Notebook: single and paired substitutions in a nanobody against an Actinomycetes ATPase-homologue domain

The target is the Activator of Hsp90 ATPase homologue 1/2-like C-terminal domain-containing protein from Actinomycetes.

Target sequence: MSTDVRLEHGPEGPVLHFTRRYPHSVERVWAALTEPERMSRWFPCEVEADLRVGGLITFRFGADDVDTAEITELDPPRVLAFTWGGEHLRWTVTPDGDGCVLRLENPVADPGWTANTAAGWDRCLHALAADLDGEELPDRTGPDEALTAHYREVLGPHPLPSPPGRG

Starting nanobody sequence, numbered sequentially from its first residue: QVQLVESGGGLVQAGGSLRLSCAASGFTFRFNSMRWYRQAPGKEREWVAAIIGSRGSTYYADSVKGRFTISRDNAKNTVYLQMNSLKPEDTAVYYCNVRVRLPGFWAYDYWGQGTQVTVSA

The predicted pose of the binder on its target:
Amino acid sequence: MSTDVRLEHGPEGPVLHFTRRYPHSVERVWAALTEPERMSRWFPCEVEADLRVGGLITFRFGADDVDTAEITELDPPRVLAFTWGGEHLRWTVTPDGDGCVLRLENPVADPGWTANTAAGWDRCLHALAADLDGEELPDRTGPDEALTAHYREVLGPHPLPSPPGRG
Amino acid sequence: QVQLVESGGGLVQAGGSLRLSCAASGFTFRFNSMRWYRQAPGKEREWVAAIIGSRGSTYYADSVKGRFTISRDNAKNTVYLQMNSLKPEDTAVYYCNVRVRLPGFWAYDYWGQGTQVTVSA
Repeated sequence: MSTDVRLEHGPEGPVLHFTRRYPHSVERVWAALTEPERMSRWFPCEVEADLRVGGLITFRFGADDVDTAEITELDPPRVLAFTWGGEHLRWTVTPDGDGCVLRLENPVADPGWTANTAAGWDRCLHALAADLDGEELPDRTGPDEALTAHYREVLGPHPLPSPPGRG
Repeated sequence: QVQLVESGGGLVQAGGSLRLSCAASGFTFRFNSMRWYRQAPGKEREWVAAIIGSRGSTYYADSVKGRFTISRDNAKNTVYLQMNSLKPEDTAVYYCNVRVRLPGFWAYDYWGQGTQVTVSA
């Protein structure tokens, strides 16, 4: 099942909407989304979490590369929302027959990165599917330039800063 | 495009203080984490401090903890490094960095040209 990505032009800027159907229960997908050890498998970094409104999720990519998110909404097993950077991400999991639908709303704080953001989440949600299916996770180092170009075409042009080369 | 311009370096006696500034442009300043690094002669560049954009949380290398303070002024697109109780081993070129992270865990690093800090005994 591929990820459905839609761009909304809202009053405070563009919002990406991701929808993915999984043949897994709400509870199983919720656990993968919210438990730090499960998150660490499809989010390839160390994760620590205090799962409560006002609690912090800490993403550790390295000793000099730590990021934090603050939980703003938590309604297990249905809703998780948190701030990350200048963006307020909102995840929902809803029943769909024997499976579920996962949705992510990502307001894009820097519209020049809209296509890159879409490609990044598409790869993450594919990794989540592989983890749920018990499959080996794909290599996710570095950007996926082909997938980013795809989203640039599908979502339309935005003024972009030139990214630096990866040396 | 992205520009980072450091200033405020100079010569100072041990025990003294300096405040470094980094003026930023070409990206959405308030949403990106900002970092200071330094490189002493003959050594690899090392991380010094970071300020995380979402909450303004700060992190420090052990060697500077309690002596250095990172802060930001989002209205001026400027990040600061207040350096107190300076030691000769703090002598280095100090670099400002922004790391733009995207989902999928890749990141883009942008660097300034650096500013020299020299601490005399």

All structures and binding effects below are computed, not measured, so each effect is a prediction drawn from a model.

1. The first mutant carries leucine in place of Pro103, in CDR3 of the binder. Predicted binding is weaker than that of the reference, here the starting nanobody, which stays in place. Pro103 sits against the target's Thr117, Gly120 and Trp121, on a helix. The model does not place Leu103 reliably, so its contacts cannot be read. Both side chains are nonpolar, so lost hydrophobicity is an unlikely cause; proline's compact, rigid shape may suit this spot better.

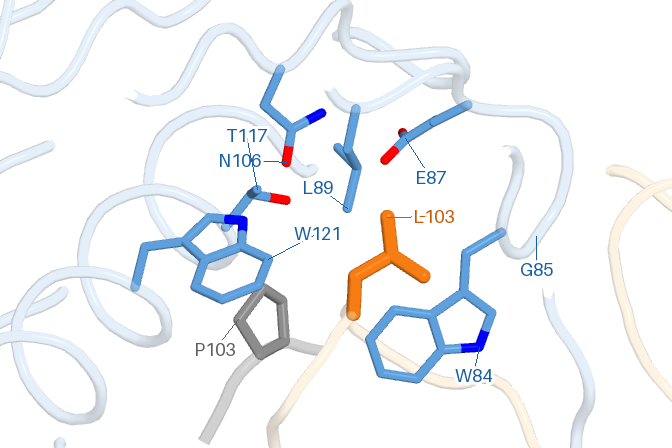
Close-up of leucine (orange) in place of Pro103 (gray), with target residues including Trp84, Thr117 and Trp121 in blue. Here and below, any dashes link polar atoms that lie close in one sampled model; only those that persist from model to model count as bonds in the text.

2. Glycine in place of Phe105, also in CDR3, is expected to help by a large margin, and this mutant becomes the reference. Phe105 lies against the target's Trp42, Phe43, Pro44 and Cys124; Gly105 keeps only slight contact with Pro44 and Phe61. Elsewhere, the binder's Arg55 gains a hydrogen bond to the backbone of the target's Gly54, and Tyr110 reaches the target's Trp113, while Arg35 and Tyr37 lose hydrogen bonds to Asp64. The contacts alone do not explain so large a gain. Glycine's small size and flexibility may let the loop settle better, but that is only an inference.

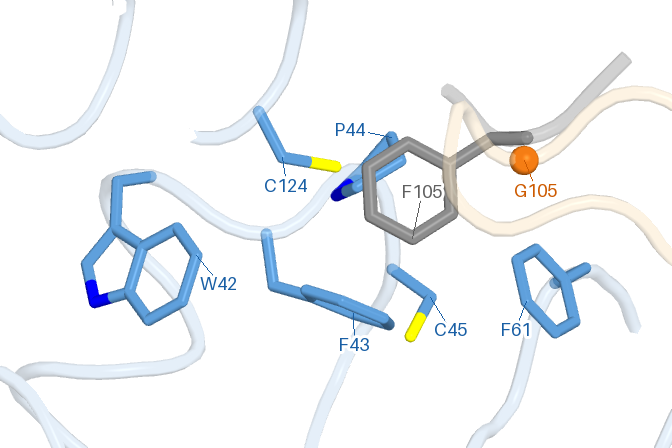
Close-up of glycine in place of Phe105, with the target's Trp42, Phe43, Pro44 and Cys124 among the residues drawn.

3. The next mutant has valine in place of Trp106, near the middle of CDR3. The predicted effect is negative, and the reference is unchanged. Trp106 covers the target's Arg123, Gly142 and Pro143, where a helix and a loop come together. Val106 only grazes Gly120 and Arg123. The likely reason is size: valine is too small to cover the surface that the broad, aromatic tryptophan fills. Arg55, in CDR2, also loses its salt bridge with the target's Glu70 in this model.

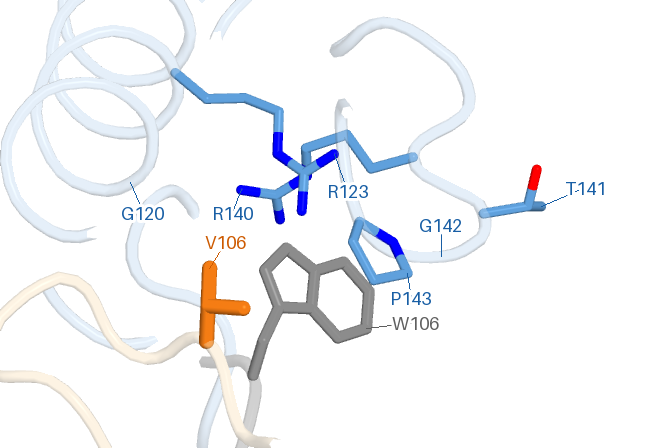
Close-up of valine in place of Trp106, with the target's Gly120, Arg123, Gly142 and Pro143 among the residues drawn.

4. With leucine in place of Phe29, in CDR1, predicted binding is about the same, and the substitution is not carried forward. Phe29 makes only slight contact with the target's Asp110, and Leu29 rests on the neighboring Ala109 instead. The binder's own Asp109 loses a backbone hydrogen bond to the target's Gly165. One nonpolar side chain replaces another at the margin of the interface, which may be why little changes.

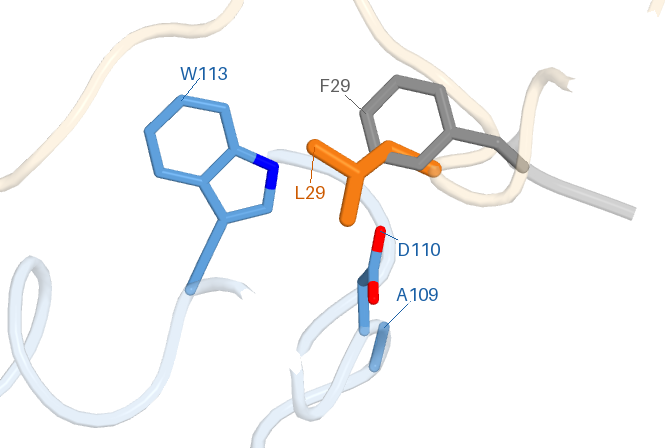
Close-up of leucine in place of Phe29, with the target's Ala109, Asp110 and Trp113.

5. Threonine in place of Ile52, in CDR2, leaves predicted binding essentially level, so the reference keeps its isoleucine. Ile52 touches the target's Val66 and Asp67, on a strand, and Thr52 moves to Thr68 on the same strand. Ser33 gains a hydrogen bond to the backbone of Val66 and Tyr37 gains one to Asp64, but the binder's Tyr110 loses its contact with Trp113. These gains and losses may roughly cancel. The strand offers both nonpolar and polar neighbors, so either side chain seems tolerable here.

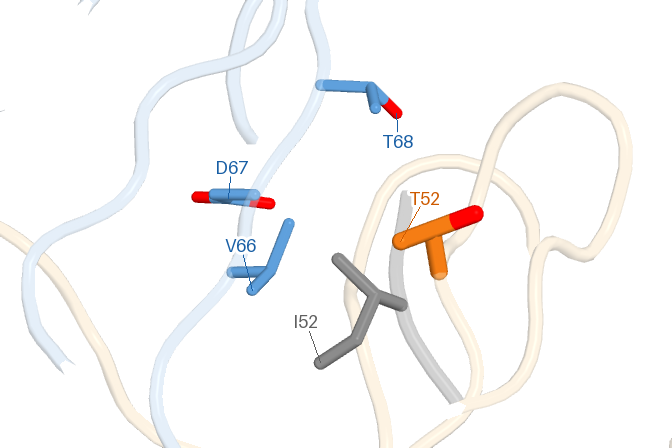
Close-up of threonine in place of Ile52, with the target's Val66, Asp67 and Thr68.

6. Glutamine in place of Tyr59, toward the end of CDR2, brings no clear change in predicted binding, and the reference stands. Both tyrosine and glutamine make only light contact with the target's Val66. Tyr110, far along the chain in CDR3, loses contacts with the target's Trp113 and Ser162, yet the overall prediction hardly moves. A side chain with so little contact to begin with probably has little to lose.

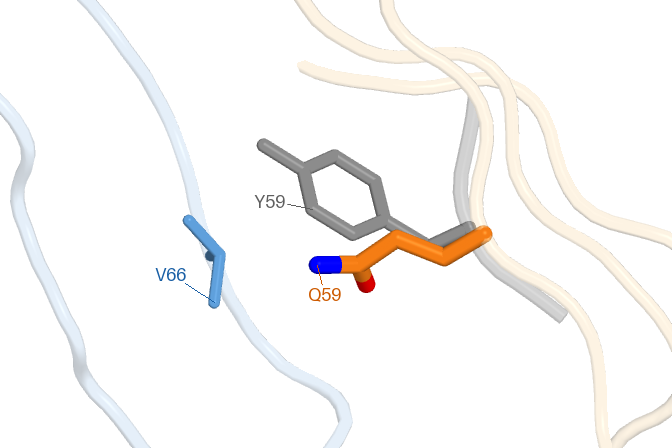
Close-up of glutamine in place of Tyr59, beside the target's Val66.

7. Position 106 is changed again, now with isoleucine in place of Trp106. This mutant is predicted to bind much more weakly, and the reference is retained. Of the tryptophan's contacts with Arg123, Gly142 and Pro143, Ile106 keeps only the one with Pro143. The whole modelled pose shifts: Pro103 leaves the target's Gly120, and Tyr108 leaves Pro164. Isoleucine is bulkier than valine but still lacks the broad aromatic face of tryptophan, and that shortfall is the probable cause in both mutants.

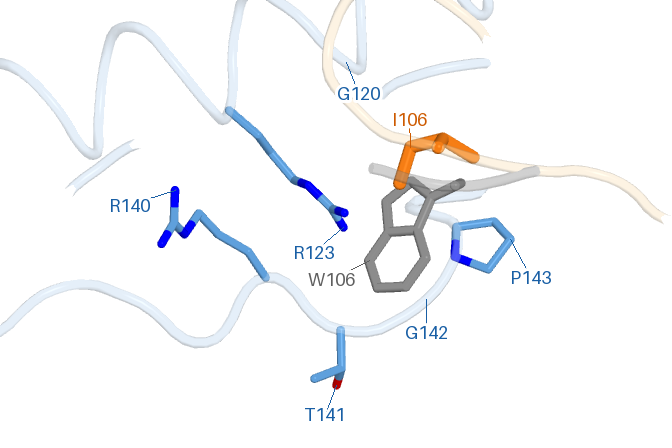
Close-up of isoleucine in place of Trp106, with the target's Gly120, Arg123, Gly142 and Pro143 among the residues drawn.

8. Leucine in place of Arg101, in CDR3, is expected to hurt badly, and the substitution is dropped. Arg101 forms a salt bridge with the target's Asp65 and also lies against Phe61 and Trp84. No dependable position emerges for Leu101, so its new contacts remain unknown. What is certain is that leucine carries no charge and cannot pair with Asp65, which plausibly accounts for much of the loss.

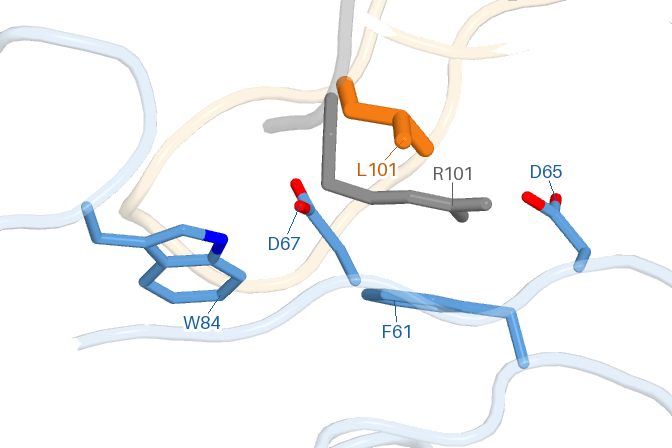
Close-up of leucine in place of Arg101, with the target's Phe61, Asp65, Asp67 and Trp84.

9. Two CDR2 substitutions come together here: threonine in place of Ile52 and valine in place of Ser54. Predicted binding is stronger, and the double mutant becomes the reference. Thr52 touches the target's Val66 and Thr68. Ser54 has only faint contact with Glu70, whereas Val54 reaches both Leu56 and Glu70. Arg30 gains a salt bridge with Glu70 as Arg55 loses its own. Threonine at 52 is neutral when tried alone, so valine's extra nonpolar contact with Leu56 may matter, but valine is not tested by itself and the pair may work jointly.

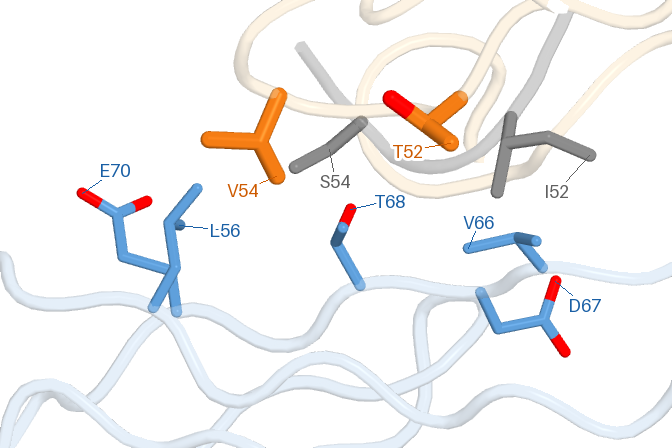
Close-up of threonine in place of Ile52 and valine in place of Ser54, with the target's Leu56, Val66, Asp67, Thr68 and Glu70.

10. This mutant pairs serine in place of Val54, which restores the original residue, with phenylalanine in place of Arg101. Its predicted effect is strongly negative, and the reference is kept. Val54 lies on the target's Leu56 and Glu70, while Arg101 contacts Phe61 and bridges to Asp65. Neither new side chain is placed with confidence. Losing the positive charge opposite Asp65 is a likely contributor, in keeping with the leucine mutant at 101, but this pair cannot show how the damage divides.

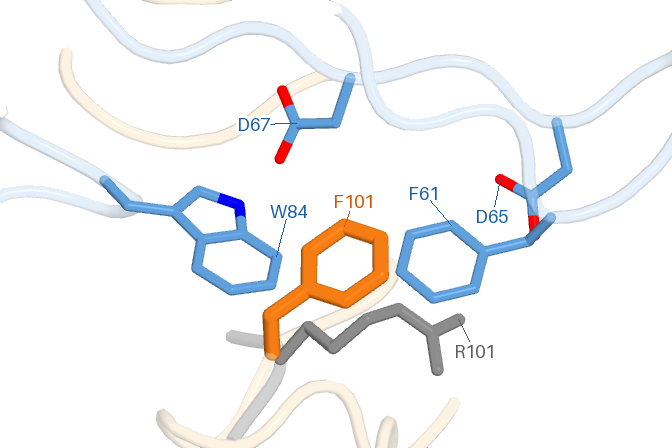
Close-up of phenylalanine in place of Arg101, with the target's Phe61, Asp65, Asp67 and Trp84.

11. Leucine in place of Tyr59, in CDR2, gives weaker predicted binding, so the tyrosine remains. Both side chains rest on the target's Val66, and the direct contact therefore does not explain the result. Changes elsewhere are mixed: Arg30 loses its salt bridge with Glu70, Phe31 leaves Thr83 and Val54 leaves Leu56, while the binder's Tyr110 gains contacts with Ser162 and Pro163. Those losses may count, though why this substitution should cause them is not clear.

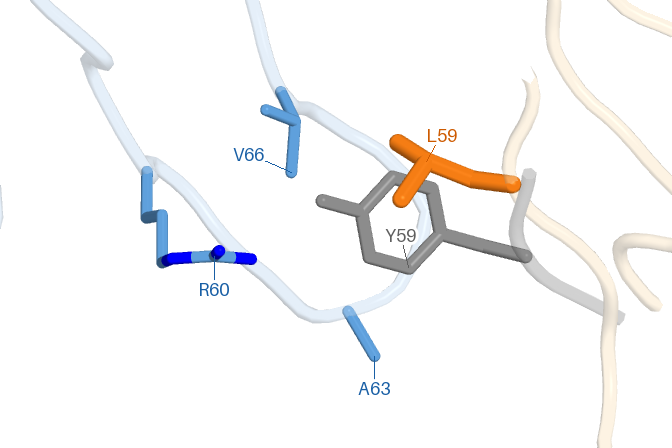
Close-up of leucine in place of Tyr59, with the target's Arg60, Ala63 and Val66.

12. The next substitution is glutamine in place of Pro103, in CDR3, and predicted binding falls sharply. The reference does not change. Pro103 touches the target's Trp84, Thr117, Gly120 and Trp121. Gln103 keeps the two tryptophans and adds a hydrogen bond to Glu87, but gives up Thr117 and Gly120. The new hydrogen bond evidently does not compensate in the prediction. As with leucine, the longer, more flexible side chain may fit this place less well than compact proline.

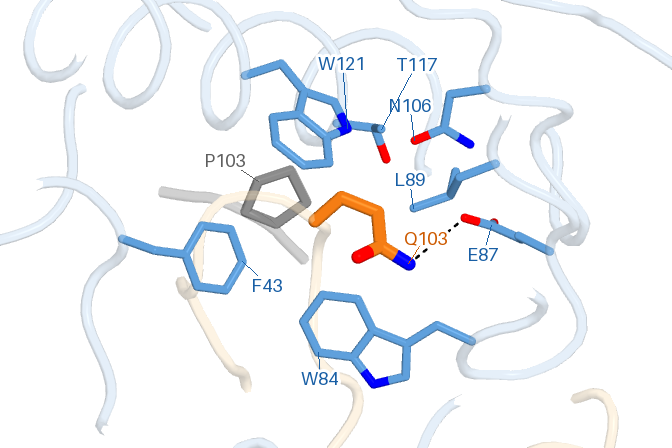
Close-up of glutamine in place of Pro103, with the target's Trp84, Glu87, Thr117 and Trp121 among the residues drawn.

13. Serine in place of Gly53, in CDR2, is expected to help, and this mutant becomes the reference. Gly53 makes a hydrogen bond through its own backbone to the target's Thr68. Ser53 loses it and only brushes Asp67 and Gly85. Next to it, however, Thr52 gains contact with Asp67 and a hydrogen bond to Thr68, and Phe31 moves from Thr83 to Ala109. Arg30 gives up its salt bridge with Glu70. The improvement may come through Thr52 rather than the serine itself, but the contacts do not settle the matter.

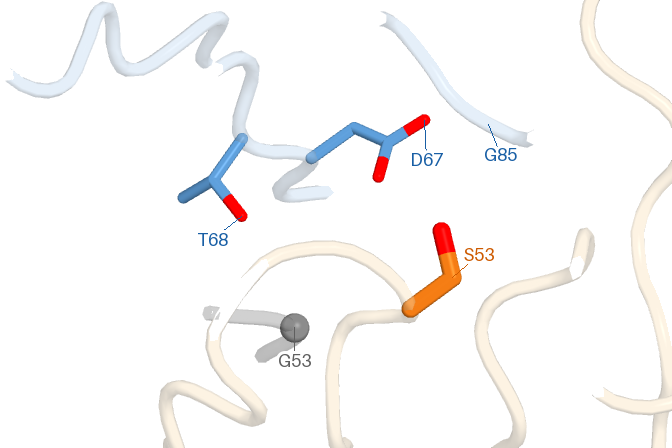
Close-up of serine in place of Gly53, with the target's Asp67, Thr68 and Gly85.

14. Glycine in place of Arg55, in CDR2, makes predicted binding weaker, and the arginine stays. Arg55 forms a salt bridge with the target's Glu70, a hydrogen bond to the backbone of Gly54, and contact with Leu56. Gly55 holds no lasting contact with the target. Thr52 also loses its contacts with Asp67 and Thr68. Glycine has neither charge nor reach, so the loss of the arginine's own interactions is a reasonable explanation.

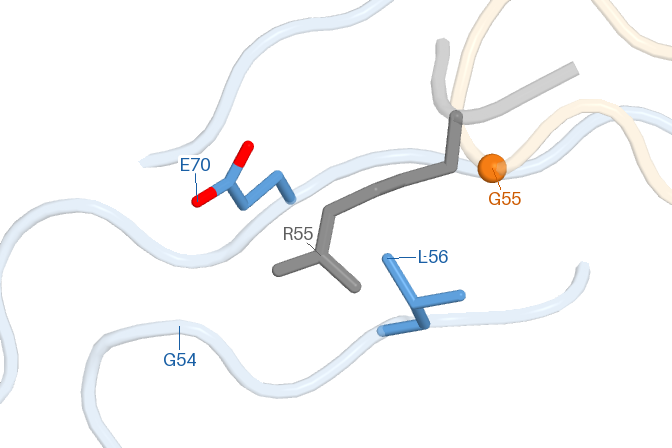
Close-up of glycine in place of Arg55, with the target's Gly54, Leu56 and Glu70.

15. Phenylalanine in place of Pro103 has a strongly negative predicted effect, and the reference is untouched. Phe103 meets the target's Trp84, Leu89 and Trp121, but loses the proline's contacts with Thr117 and Gly120. Trp106 also withdraws from Ala119 and Gly120. An aromatic side chain might seem at home beside two tryptophans; its bulk is the more probable problem, since it appears to disturb the close fit along the helix.

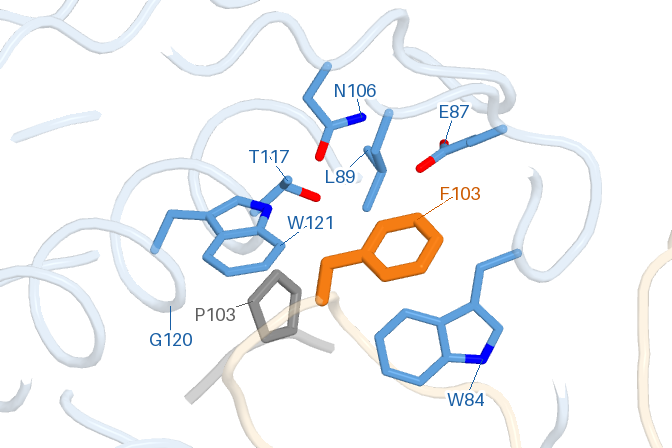
Close-up of phenylalanine in place of Pro103, with the target's Trp84, Leu89, Thr117, Gly120 and Trp121 among the residues drawn.

16. Two CDR3 substitutions are made at once: isoleucine in place of Leu102 and arginine in place of Tyr110. The mutant is predicted to bind far more weakly, and neither change is kept. Ile102 retains leucine's contacts with the target's Trp113 and Asn116. Tyr110, by contrast, rests on Ser162, Pro163 and Pro164 and hydrogen-bonds to the backbone of Ser162, and Arg110 holds none of this. Losing an aromatic side chain beside the prolines is the more visible change, but without separate mutants the blame cannot be assigned.

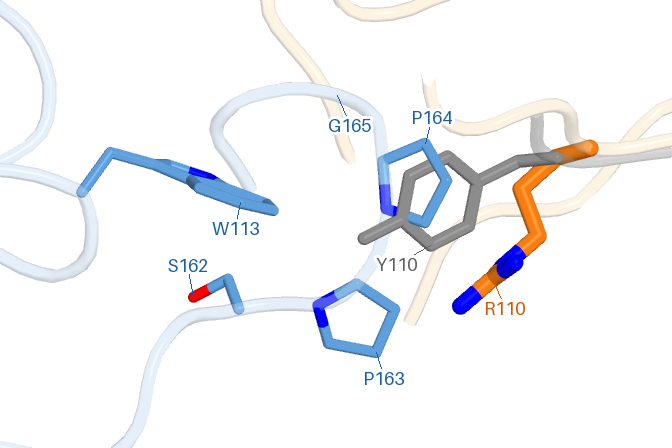
Close-up of arginine in place of Tyr110, with the target's Trp113, Ser162, Pro163, Pro164 and Gly165.

17. Leucine in place of Thr52, in CDR2, is expected to hurt, and the reference keeps its threonine. Thr52 touches the target's Asp67 and Thr68 and hydrogen-bonds to Thr68. Leu52 turns to Val66 instead. Ser33 loses a hydrogen bond to Asp67, and the backbone of Val54 loses one to Thr68. Leucine cannot form a side-chain hydrogen bond, which may explain part of the loss in this background, even though isoleucine and threonine are about equal in an earlier one.

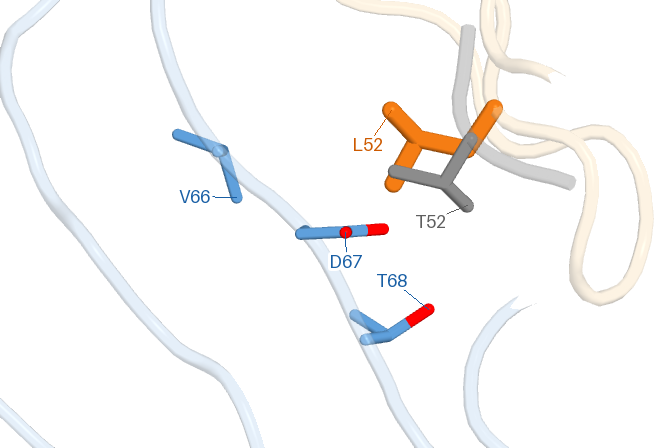
Close-up of leucine in place of Thr52, with the target's Val66, Asp67 and Thr68.

The best design overall is the mutant from paragraph 13. It combines Thr52, Ser53, Val54 and Gly105, and its predicted binding is far stronger than that of the starting nanobody.

Final nanobody sequence: QVQLVESGGGLVQAGGSLRLSCAASGFTFRFNSMRWYRQAPGKEREWVAAITSVRGSTYYADSVKGRFTISRDNAKNTVYLQMNSLKPEDTAVYYCNVRVRLPGGWAYDYWGQGTQVTVSA

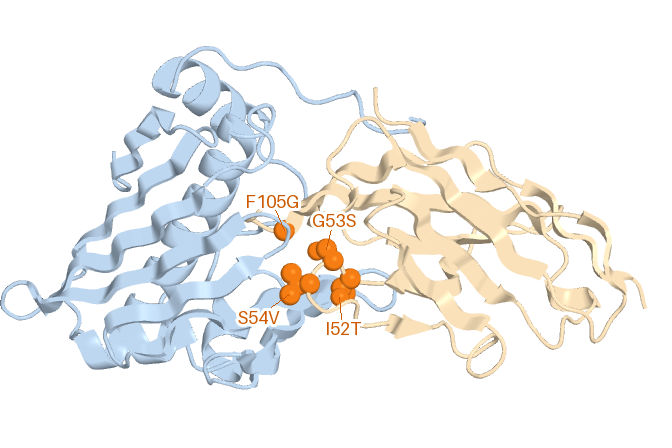
The whole final complex, with the target in pale blue, the binder in pale orange, and the side chains that differ from the start as orange spheres.

What this target wants from a binder, as far as the predictions go, is positive charge facing its acidic strand. Arg101 lies opposite Asp65 and Arg55 opposite Glu70. Removing Arg55 is unfavorable, and uncharged residues at 101 do badly, though one of those mutants also changes position 54. Arg35 and Arg99 bridge to Asp65 as well, but neither is tested.

Along the helix and its adjoining loop, the predictions favor compact Pro103 and broad, aromatic Trp106. Leucine, glutamine and phenylalanine are all worse at 103, so neither polarity nor added bulk helps there, and the small aliphatic side chains tried at 106 cover too little. Tyr110 appears to suit the proline-rich loop, with the caution that its only replacement comes together with a change at 102. At 105, glycine is strongly preferred to phenylalanine, for reasons the contacts leave open.

In CDR2, the favored set is a small polar threonine at 52, serine at 53 and a modest nonpolar valine at 54. The value of threonine depends on its surroundings, and valine's own share is unproven. Position 59 accepts glutamine in one background but disfavors leucine in another, and position 29 tolerates leucine. The predictions therefore advise keeping the arginines, Pro103 and Trp106, avoiding bulk at 103 and 105, and looking for gains in the CDR2 residues that face the strand.